# Fitting a minibinder to a helix-turn-helix regulator

The surface this binder covers runs along the target's N-terminal helices and onto a loop from later in the chain. It is a hydrophobic strip bordered by charged side chains. The target is a helix-turn-helix transcriptional regulator from Bacillales, and the binder is a helical protein of 88 residues.

Target sequence: MRKWAEVKTSIESISDDRKKELEYLVGIVTVIREKRKQLGWTQQELAEKAGLKQSAIARLEGAAAIPSSTTMFKVAIALGLKIKLVEQED

Starting binder: SLREQRAQAMRGIERLVETNLEISRRYGYPISEAQTLRKAIEAAAVMADGGLPLAEAVRRLNSVAERLYFLLTFLKRMAAEQEARENQ

Computed backbone of the complex, before any changes:
């Protein structure tokens, strides 16, 4: 059984920068899901507030598709969240 | 070359599918997304053999690899969260 780190480095068809981008997107999806749960909202309630179908929220939270930036911003706004750019330490 | 890029994408997809299925079984996550992605992968492989221009086949295979990578990253986070809760 291979470790996750070995699997990541073995994927040559995805650039290192793209891997980082995908990992950041998962992080945003995770925050969105946790905030919805903290508020006690159903996926349907979040969808209504964001102007999306419930199925779009379900796909977002289940990682069934890579979300568009538009979808992420609509959902973040509905949850009362802001997305901020912060410098990272190396 | 495009043929090398196709081979890289196919190898990556195979590895990602294997890993995603292992995590799903170990932690009890829904297999339906993995099965849906497997069907898409099978269709893409058939198209790569069956007449798509090579560049289009590579592009579709790269897209599949990215979706599987995204799913794997998500499942890893869920598994880590589950383990953290169990340690409380």
């Amino acid at each position: 059984m291979r470790k996750w780190a070995e699997v990541k480095t073995s994927i040559e068809s995805i650039s290192d920068d793209r891997k980082k981008e995908l990992e950041y997107l998962v992080g945003i999806v995770t925050v969105i899901r946790e905030k919805r749960k903290q508020l006690g909202w159903t996926q349907q309630e979040l969808a209504e507030k964001a102007g999306l179908k419930q199925s779009a929220i379900a796909r977002l939270e289940g990682a069934a598709a890579i979300p568009s930036s538009t979808t992420m911003f609509k959902v973040a706004i509905a949850l009362g969240l802001k997305i901020k750019l912060v410098e990272q330490e190396d | 070359s495009l043929r090398e890029q196709r081979a890289q994408a196919m190898r990556g997809i195979e590895r990602l599918v294997e890993t995603n299925l292992e995590i799903s079984r170990r932690y009890g996550y829904p297999i339906s997304e993995a099965q849906t992605l497997r069907k898409a992968i099978e269709a893409a492989a058939v198209m790569a053999d069956g007449g798509l221009p090579l560049a289009e086949a590579v592009r579709r295979l790269n897209s599949v690899a990215e979706r599987l990578y995204f799913l794997l990253t998500f499942l890893k986070r869920m598994a880590a969260e589950q383990e953290a809760r169990e340690n409380q």

Every structure and binding outcome here is computed, not measured. Each candidate makes replacements in the working design, the best binder so far. Residues belong to the binder unless marked as the target's.

## Candidate 1

Thr19 goes to Tyr, Ile23 to Thr, Arg67 to Leu and Arg77 to Asn. Thr19 rests on target Val7 and Arg67 on target Ile66, while the others make little contact.

The prediction is a far worse binder, with no reliable placement on the target. Tyrosine may be too bulky at position 19, but no replacement is tested alone.

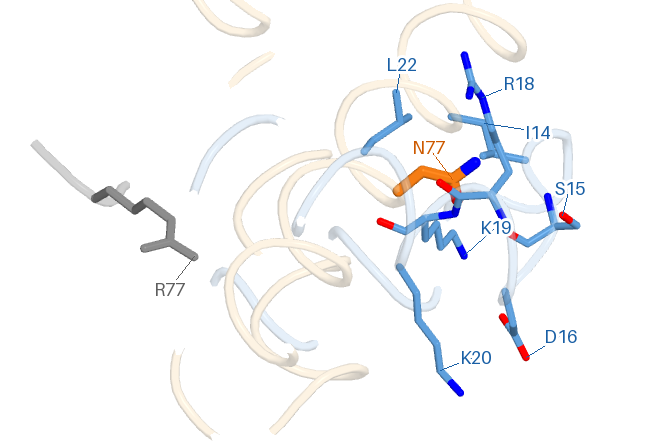
Arg77 to Asn, overlaid on the earlier pose with target Arg18, Lys19 and Leu22; close-ups show old side chains gray, new ones orange and target residues blue. Throughout, dashed lines are the polar contacts of just the one model drawn; some don't hold up in repeat predictions, and the text doesn't count them.

## Candidate 2

Leu16 goes to Val, Thr19 to Tyr, Tyr69 to Asn and Arg77 to Asn. Leu16 touches target Ile11, and Tyr69 lies among target Lys8, Ile14, Lys19 and Leu22.

This set is predicted to underperform the working design badly. No clear complex emerges, possibly because small, polar asparagine cannot replace the ring's packing.

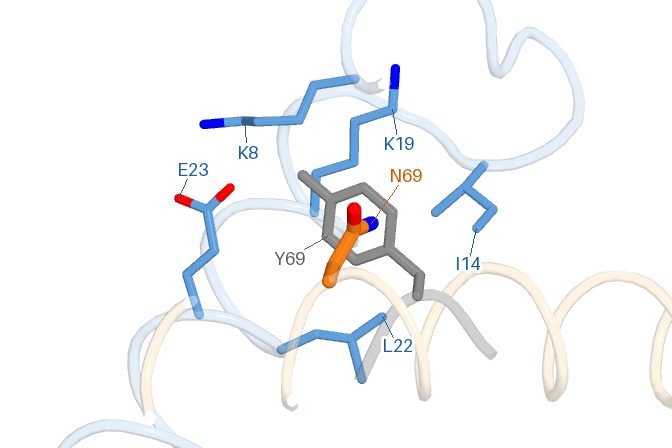
Tyr69 to Asn, overlaid on the earlier pose with target Lys8, Ile14, Leu22 and Glu23.

## Candidate 3

In helix 3, Asn62 goes to Tyr, Ala65 to Phe, Phe70 to Lys and Lys76 to Met. Ala65 meets target Ile14, and Phe70 fills a pocket lined by target Leu22, Leu25, Val26 and Ile66.

These replacements are expected to impair binding severely, and the binder's position becomes uncertain. Burying a charged lysine in that greasy pocket is a likely cost.

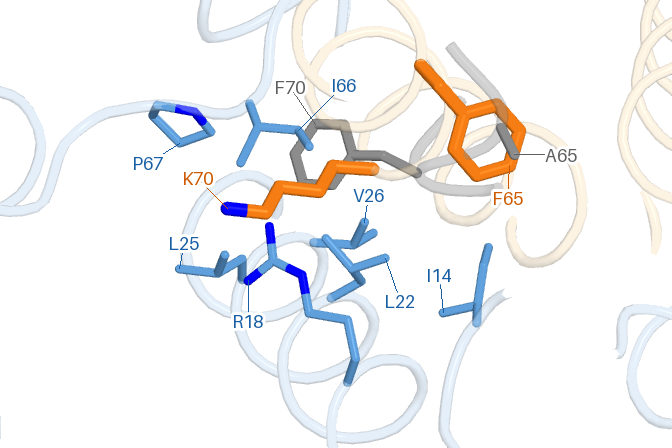
Phe70 to Lys and Ala65 to Phe, overlaid on the earlier pose with target Ile14, Leu22 and Ile66.

## Candidate 4

Ser24 goes to Ala, Tyr69 to Leu, Phe70 to His and Thr73 to Ala. Both old rings touch target Leu22, and Thr73 meets target Glu23 and Val26.

The modelled result is a much worse binder without a dependable pose. Losing one ring while making its neighbor more polar probably undermines the hydrophobic center.

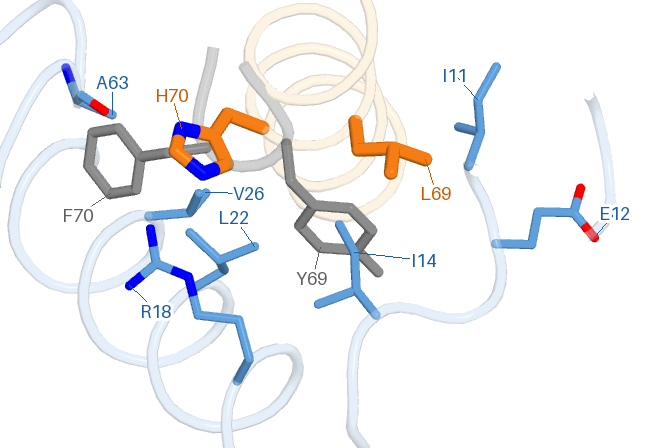
Phe70 to His and Tyr69 to Leu, with target Ile14, Leu22 and Val26.

## Candidate 5

Gly12 goes to Pro, Glu66 to Ile, Phe74 to Leu and Glu81 to Leu. Glu66 and Glu81 form salt bridges with target Arg18 and Arg33, respectively. Phe74 covers target Val26, Gly62 and Ala63.

The candidate is computed to fall far behind the working design. Leu74 keeps the same partners, but the binder shifts and both bridges disappear. Their loss may matter, as may a proline inside helix 1.

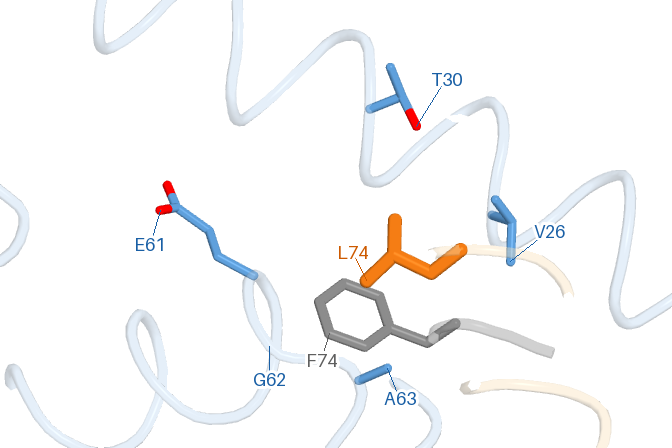
Phe74 to Leu, with target Val26, Gly62 and Ala63.

## Candidate 6

Arg15 goes to Phe, Arg26 to Glu, Arg77 to Phe and Glu81 to Arg. Arg15 hydrogen-bonds to target Ser10, Arg26 touches target Met1, and Glu81 pairs with target Arg33.

The changes are predicted to weaken binding. Phe15 gains packing against target Val7 and Ile11 but loses the hydrogen bond, and Glu26 disengages. Arg81 pairs with target Glu34 yet sits near positive target Arg33. The losses seem to outweigh the gains.

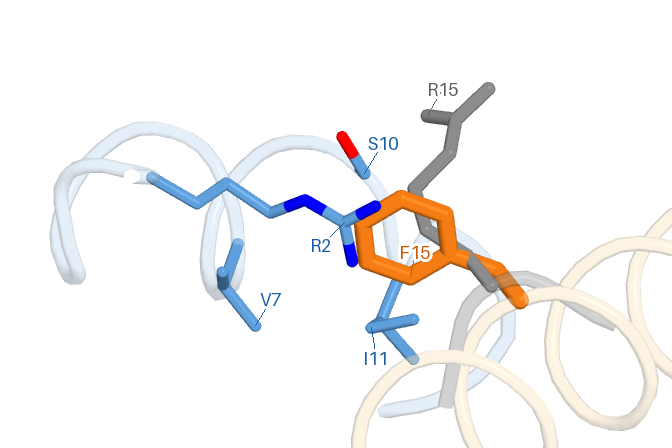
Arg15 to Phe, with target Arg2, Val7, Ser10 and Ile11.

## Candidate 7

Arg26 goes to Gln, Glu66 to Arg, Phe70 to Ile and Arg77 to Met. Glu66 pairs with target Arg18, one helical turn from Phe70 in its pocket.

This is expected to be a far worse binder, and it finds no convincing placement. Arg66 could repel target Arg18, while isoleucine may fit the pocket poorly.

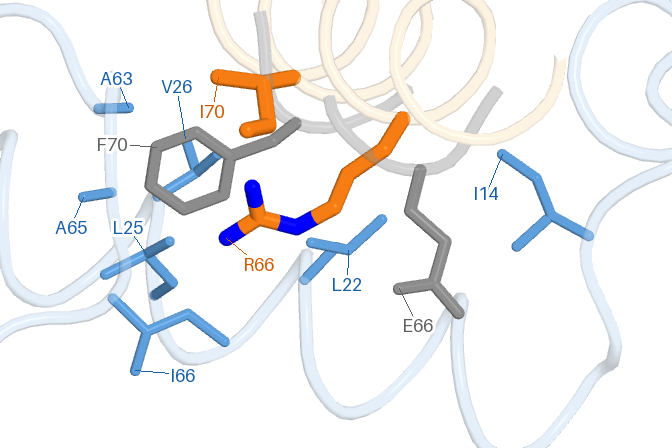
Phe70 to Ile and Glu66 to Arg, with target Ile14, Leu22, Leu25 and Ile66.

## Candidate 8

Arg6 goes to Tyr, Glu14 to Arg, Tyr69 to Phe and Lys76 to Phe. The first two make no lasting target contact. Tyr69 hydrogen-bonds to target Glu23, and Lys76 lies against target Trp4.

This set is predicted to outperform the working design, and all four replacements carry forward. Phe69 gives up the hydrogen bond but keeps its packing and joins Phe76 against target Trp4. Nonpolar rings plausibly suit that tryptophan better. A new salt bridge from Glu22 to target Arg2 may also help.

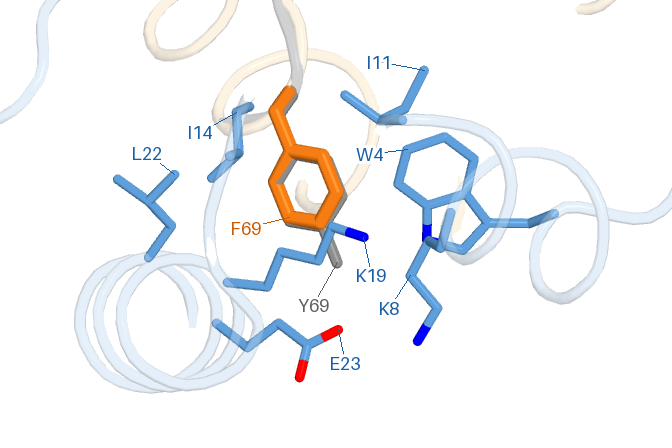
Tyr69 to Phe, with target Trp4, Ile14, Leu22 and Glu23.

## Candidate 9

Ile41 goes to Ala, Asp49 to Asn, Asn62 to Gln and Thr73 to Ala. Only Thr73 makes substantial contact, with target Glu23 and Val26.

Predicted binding improves, and this becomes the working design. Ala73 now touches target Trp4, and Phe76 also reaches target Lys3. A smaller side chain may let the tryptophan settle closer, though the credit cannot be isolated. In candidate 4, the accompanying ring replacements may have masked any benefit.

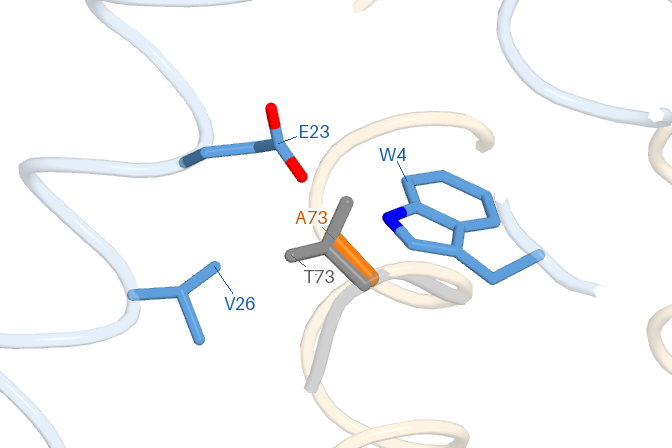
Thr73 to Ala, with target Trp4, Glu23 and Val26.

## Candidate 10

Thr19 goes to Ser, Gln35 to Glu, Gln62 to Asn and Val64 to Ile. Only Thr19 engages the target, touching its Val7 and hydrogen-bonding to its Arg2.

The change is computed to be about neutral, so the working design stays. Ser19 loses the hydrogen bond but still meets target Val7, suggesting that a small side chain suffices.

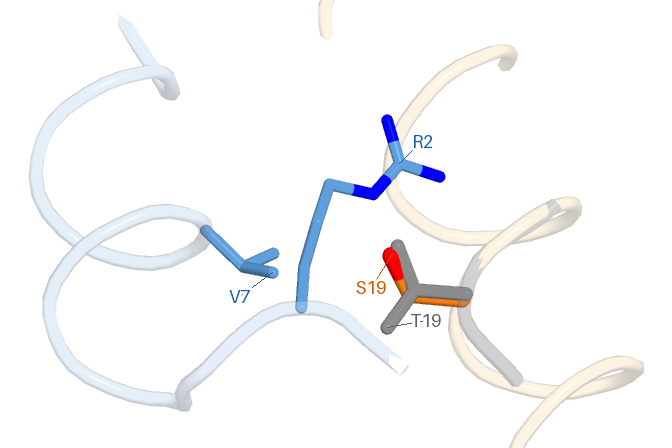
Thr19 to Ser, with target Arg2 and Val7.

## Candidate 11

Arg26 goes to Asn, Glu66 to Gln, Phe70 to Tyr and Phe74 to Val. Their target partners include Met1, Arg18, Leu25 and Gly62, respectively.

The set is expected to underperform the working design. Tyr70 keeps most pocket contacts, but Gln66 trades the salt bridge for a hydrogen bond, Val74 loses target Gly62, and Asn26 loses target Met1. Several small losses probably add up.

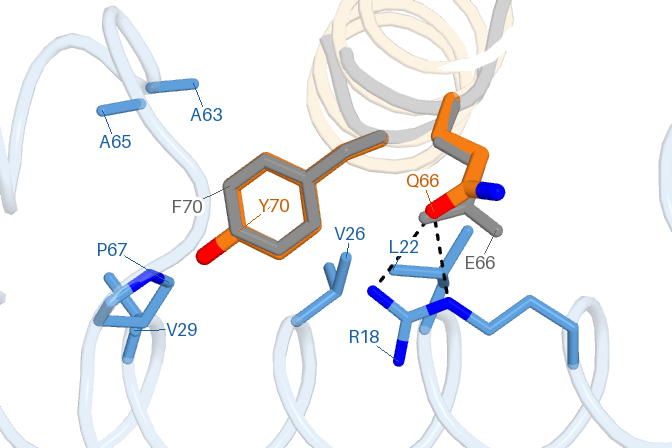
Phe70 to Tyr and Glu66 to Gln, with target Arg18, Leu22 and Val26.

## Candidate 12

Glu22 goes to Arg, Leu72 to Lys, Phe74 to Leu and Arg77 to Tyr. Glu22 pairs with target Arg2, Leu72 touches target Trp4, and the others meet target Val26.

Modelled binding suffers greatly, leaving no trustworthy pose. Likely causes include repulsion from target Arg2 and a charge replacing hydrophobic packing at position 72.

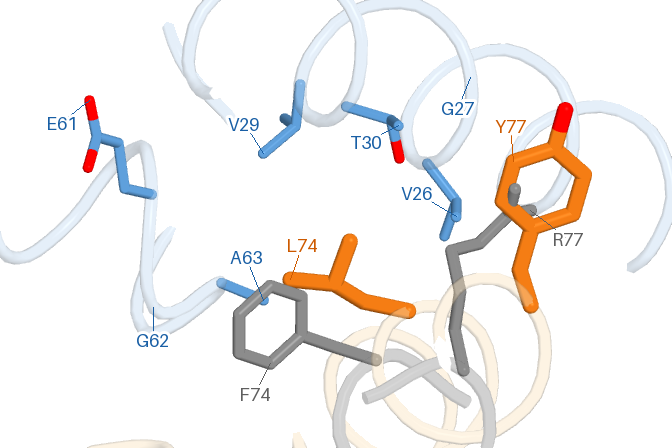
Phe74 to Leu and Arg77 to Tyr, with target Val26, Thr30 and Ala63.

## Candidate 13

Gln8 goes to Lys, Arg26 to Glu, Phe70 to Ile and Arg77 to His. Their target partners include Glu12, Met1, Leu25 and Thr30, respectively.

The prediction is a much poorer binder. Ile70 reaches only target Leu22 and Ala63, and the salt bridges from Glu18 and Glu22 to target Arg2 vanish. Weakening both regions together may explain the drop.

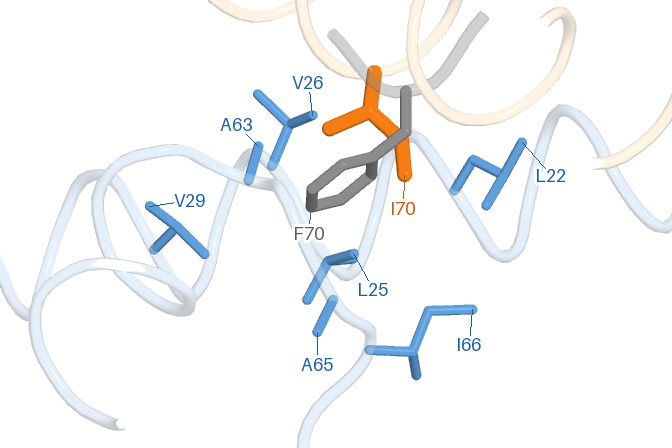
Phe70 to Ile, with target Leu22, Leu25 and Ala63.

## Candidate 14

Arg26 goes to Val, Arg67 to His, Phe70 to Tyr and Phe74 to Pro. Arg26 meets target Met1, Arg67 grazes the target's later loop, and both rings touch target Val26 and Ala63.

This candidate is predicted to trail the working design by a wide margin. Pro74 retains only target Val26, Tyr70 loses target Leu22, and helix 1 sheds contacts. Proline probably distorts helix 3.

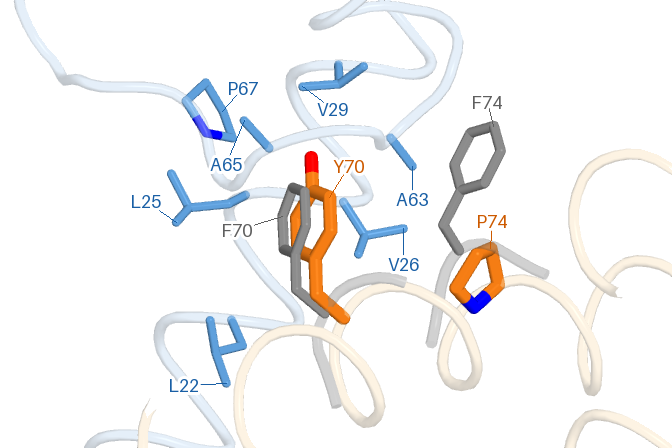
Phe70 to Tyr and Phe74 to Pro, with target Leu22, Val26 and Ala63.

## Candidate 15

Glu22 goes to Trp, Glu66 to Val, Phe76 to Ile and Glu81 to Asp. Glu22 and Glu66 pair with target Arg2 and Arg18, while Phe76 covers target Lys3 and Trp4.

These replacements are expected to impair binding sharply. Val66 and Ile76 retain some packing, but Trp22 only brushes the target. Losing the salt bridges to both arginines is a plausible cause.

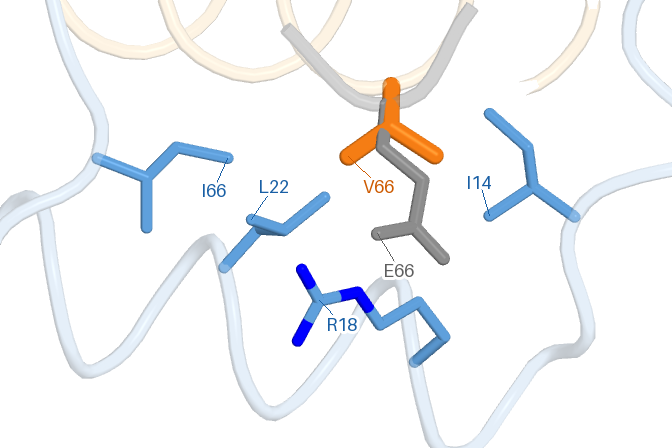
Glu66 to Val, with target Ile14, Arg18 and Leu22.

## Candidate 16

Ala9 goes to Gly, Gly12 to Ile, Phe70 to Leu and Phe76 to Trp. The first two skim the target, Phe70 fills its pocket, and Phe76 rests on target Lys3 and Trp4.

The computed effect is roughly neutral, and the working design stays. Leu70 covers less of the pocket, but Ile12 settles against target Ile11 and Trp76 extends to target Val7. These gains may compensate, or leucine may fit better than isoleucine.

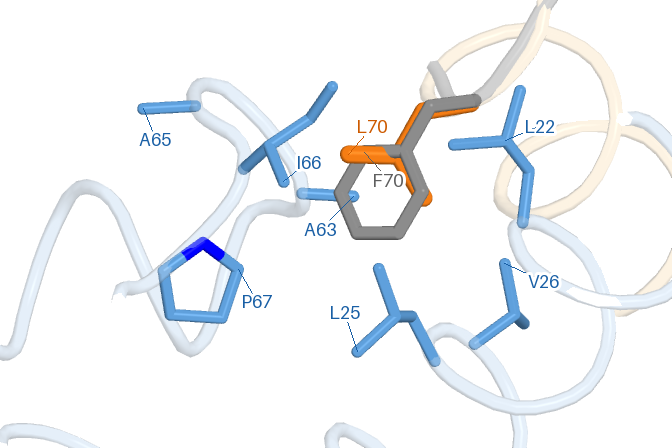
Phe70 to Leu, with target Leu22, Ala63 and Ile66.

## What this target wants

The best design is candidate 9, which includes the replacements from candidate 8. It is predicted to bind far better than the start, with a confidently modelled interface.

Final binder: SLREQYAQAMRGIRRLVETNLEISRRYGYPISEAQTLRKAAEAAAVMANGGLPLAEAVRRLQSVAERLFFLLAFLFRMAAEQEARENQ

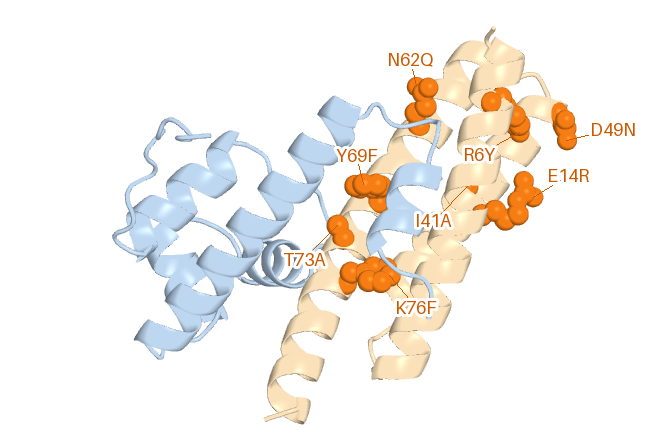
The final complex, with the target pale blue, the binder pale orange and side chains that differ from the start as orange spheres.

The predictions favor a hydrophobic face on helix 3. Phe69, Leu72, a small Ala73 and an aromatic residue at 76 surround target Trp4. Phe70 fills the pocket beside target Leu22 and Ile66, while Phe74 covers target Val26 and Ala63. Leucine at 70 appears tolerable alongside added packing elsewhere.

Around that face, they favor acidic partners for the target's arginines: Glu66 for target Arg18, and Glu18 and Glu22 for target Arg2. They also lean toward a small residue at 19 and keeping Arg26 against target Met1.

They disfavor removing or reversing those negative charges, putting polar residues at 70, dropping the ring at 69, and placing proline in the contacting helices. Because every candidate combines replacements, each single-position preference remains an inference.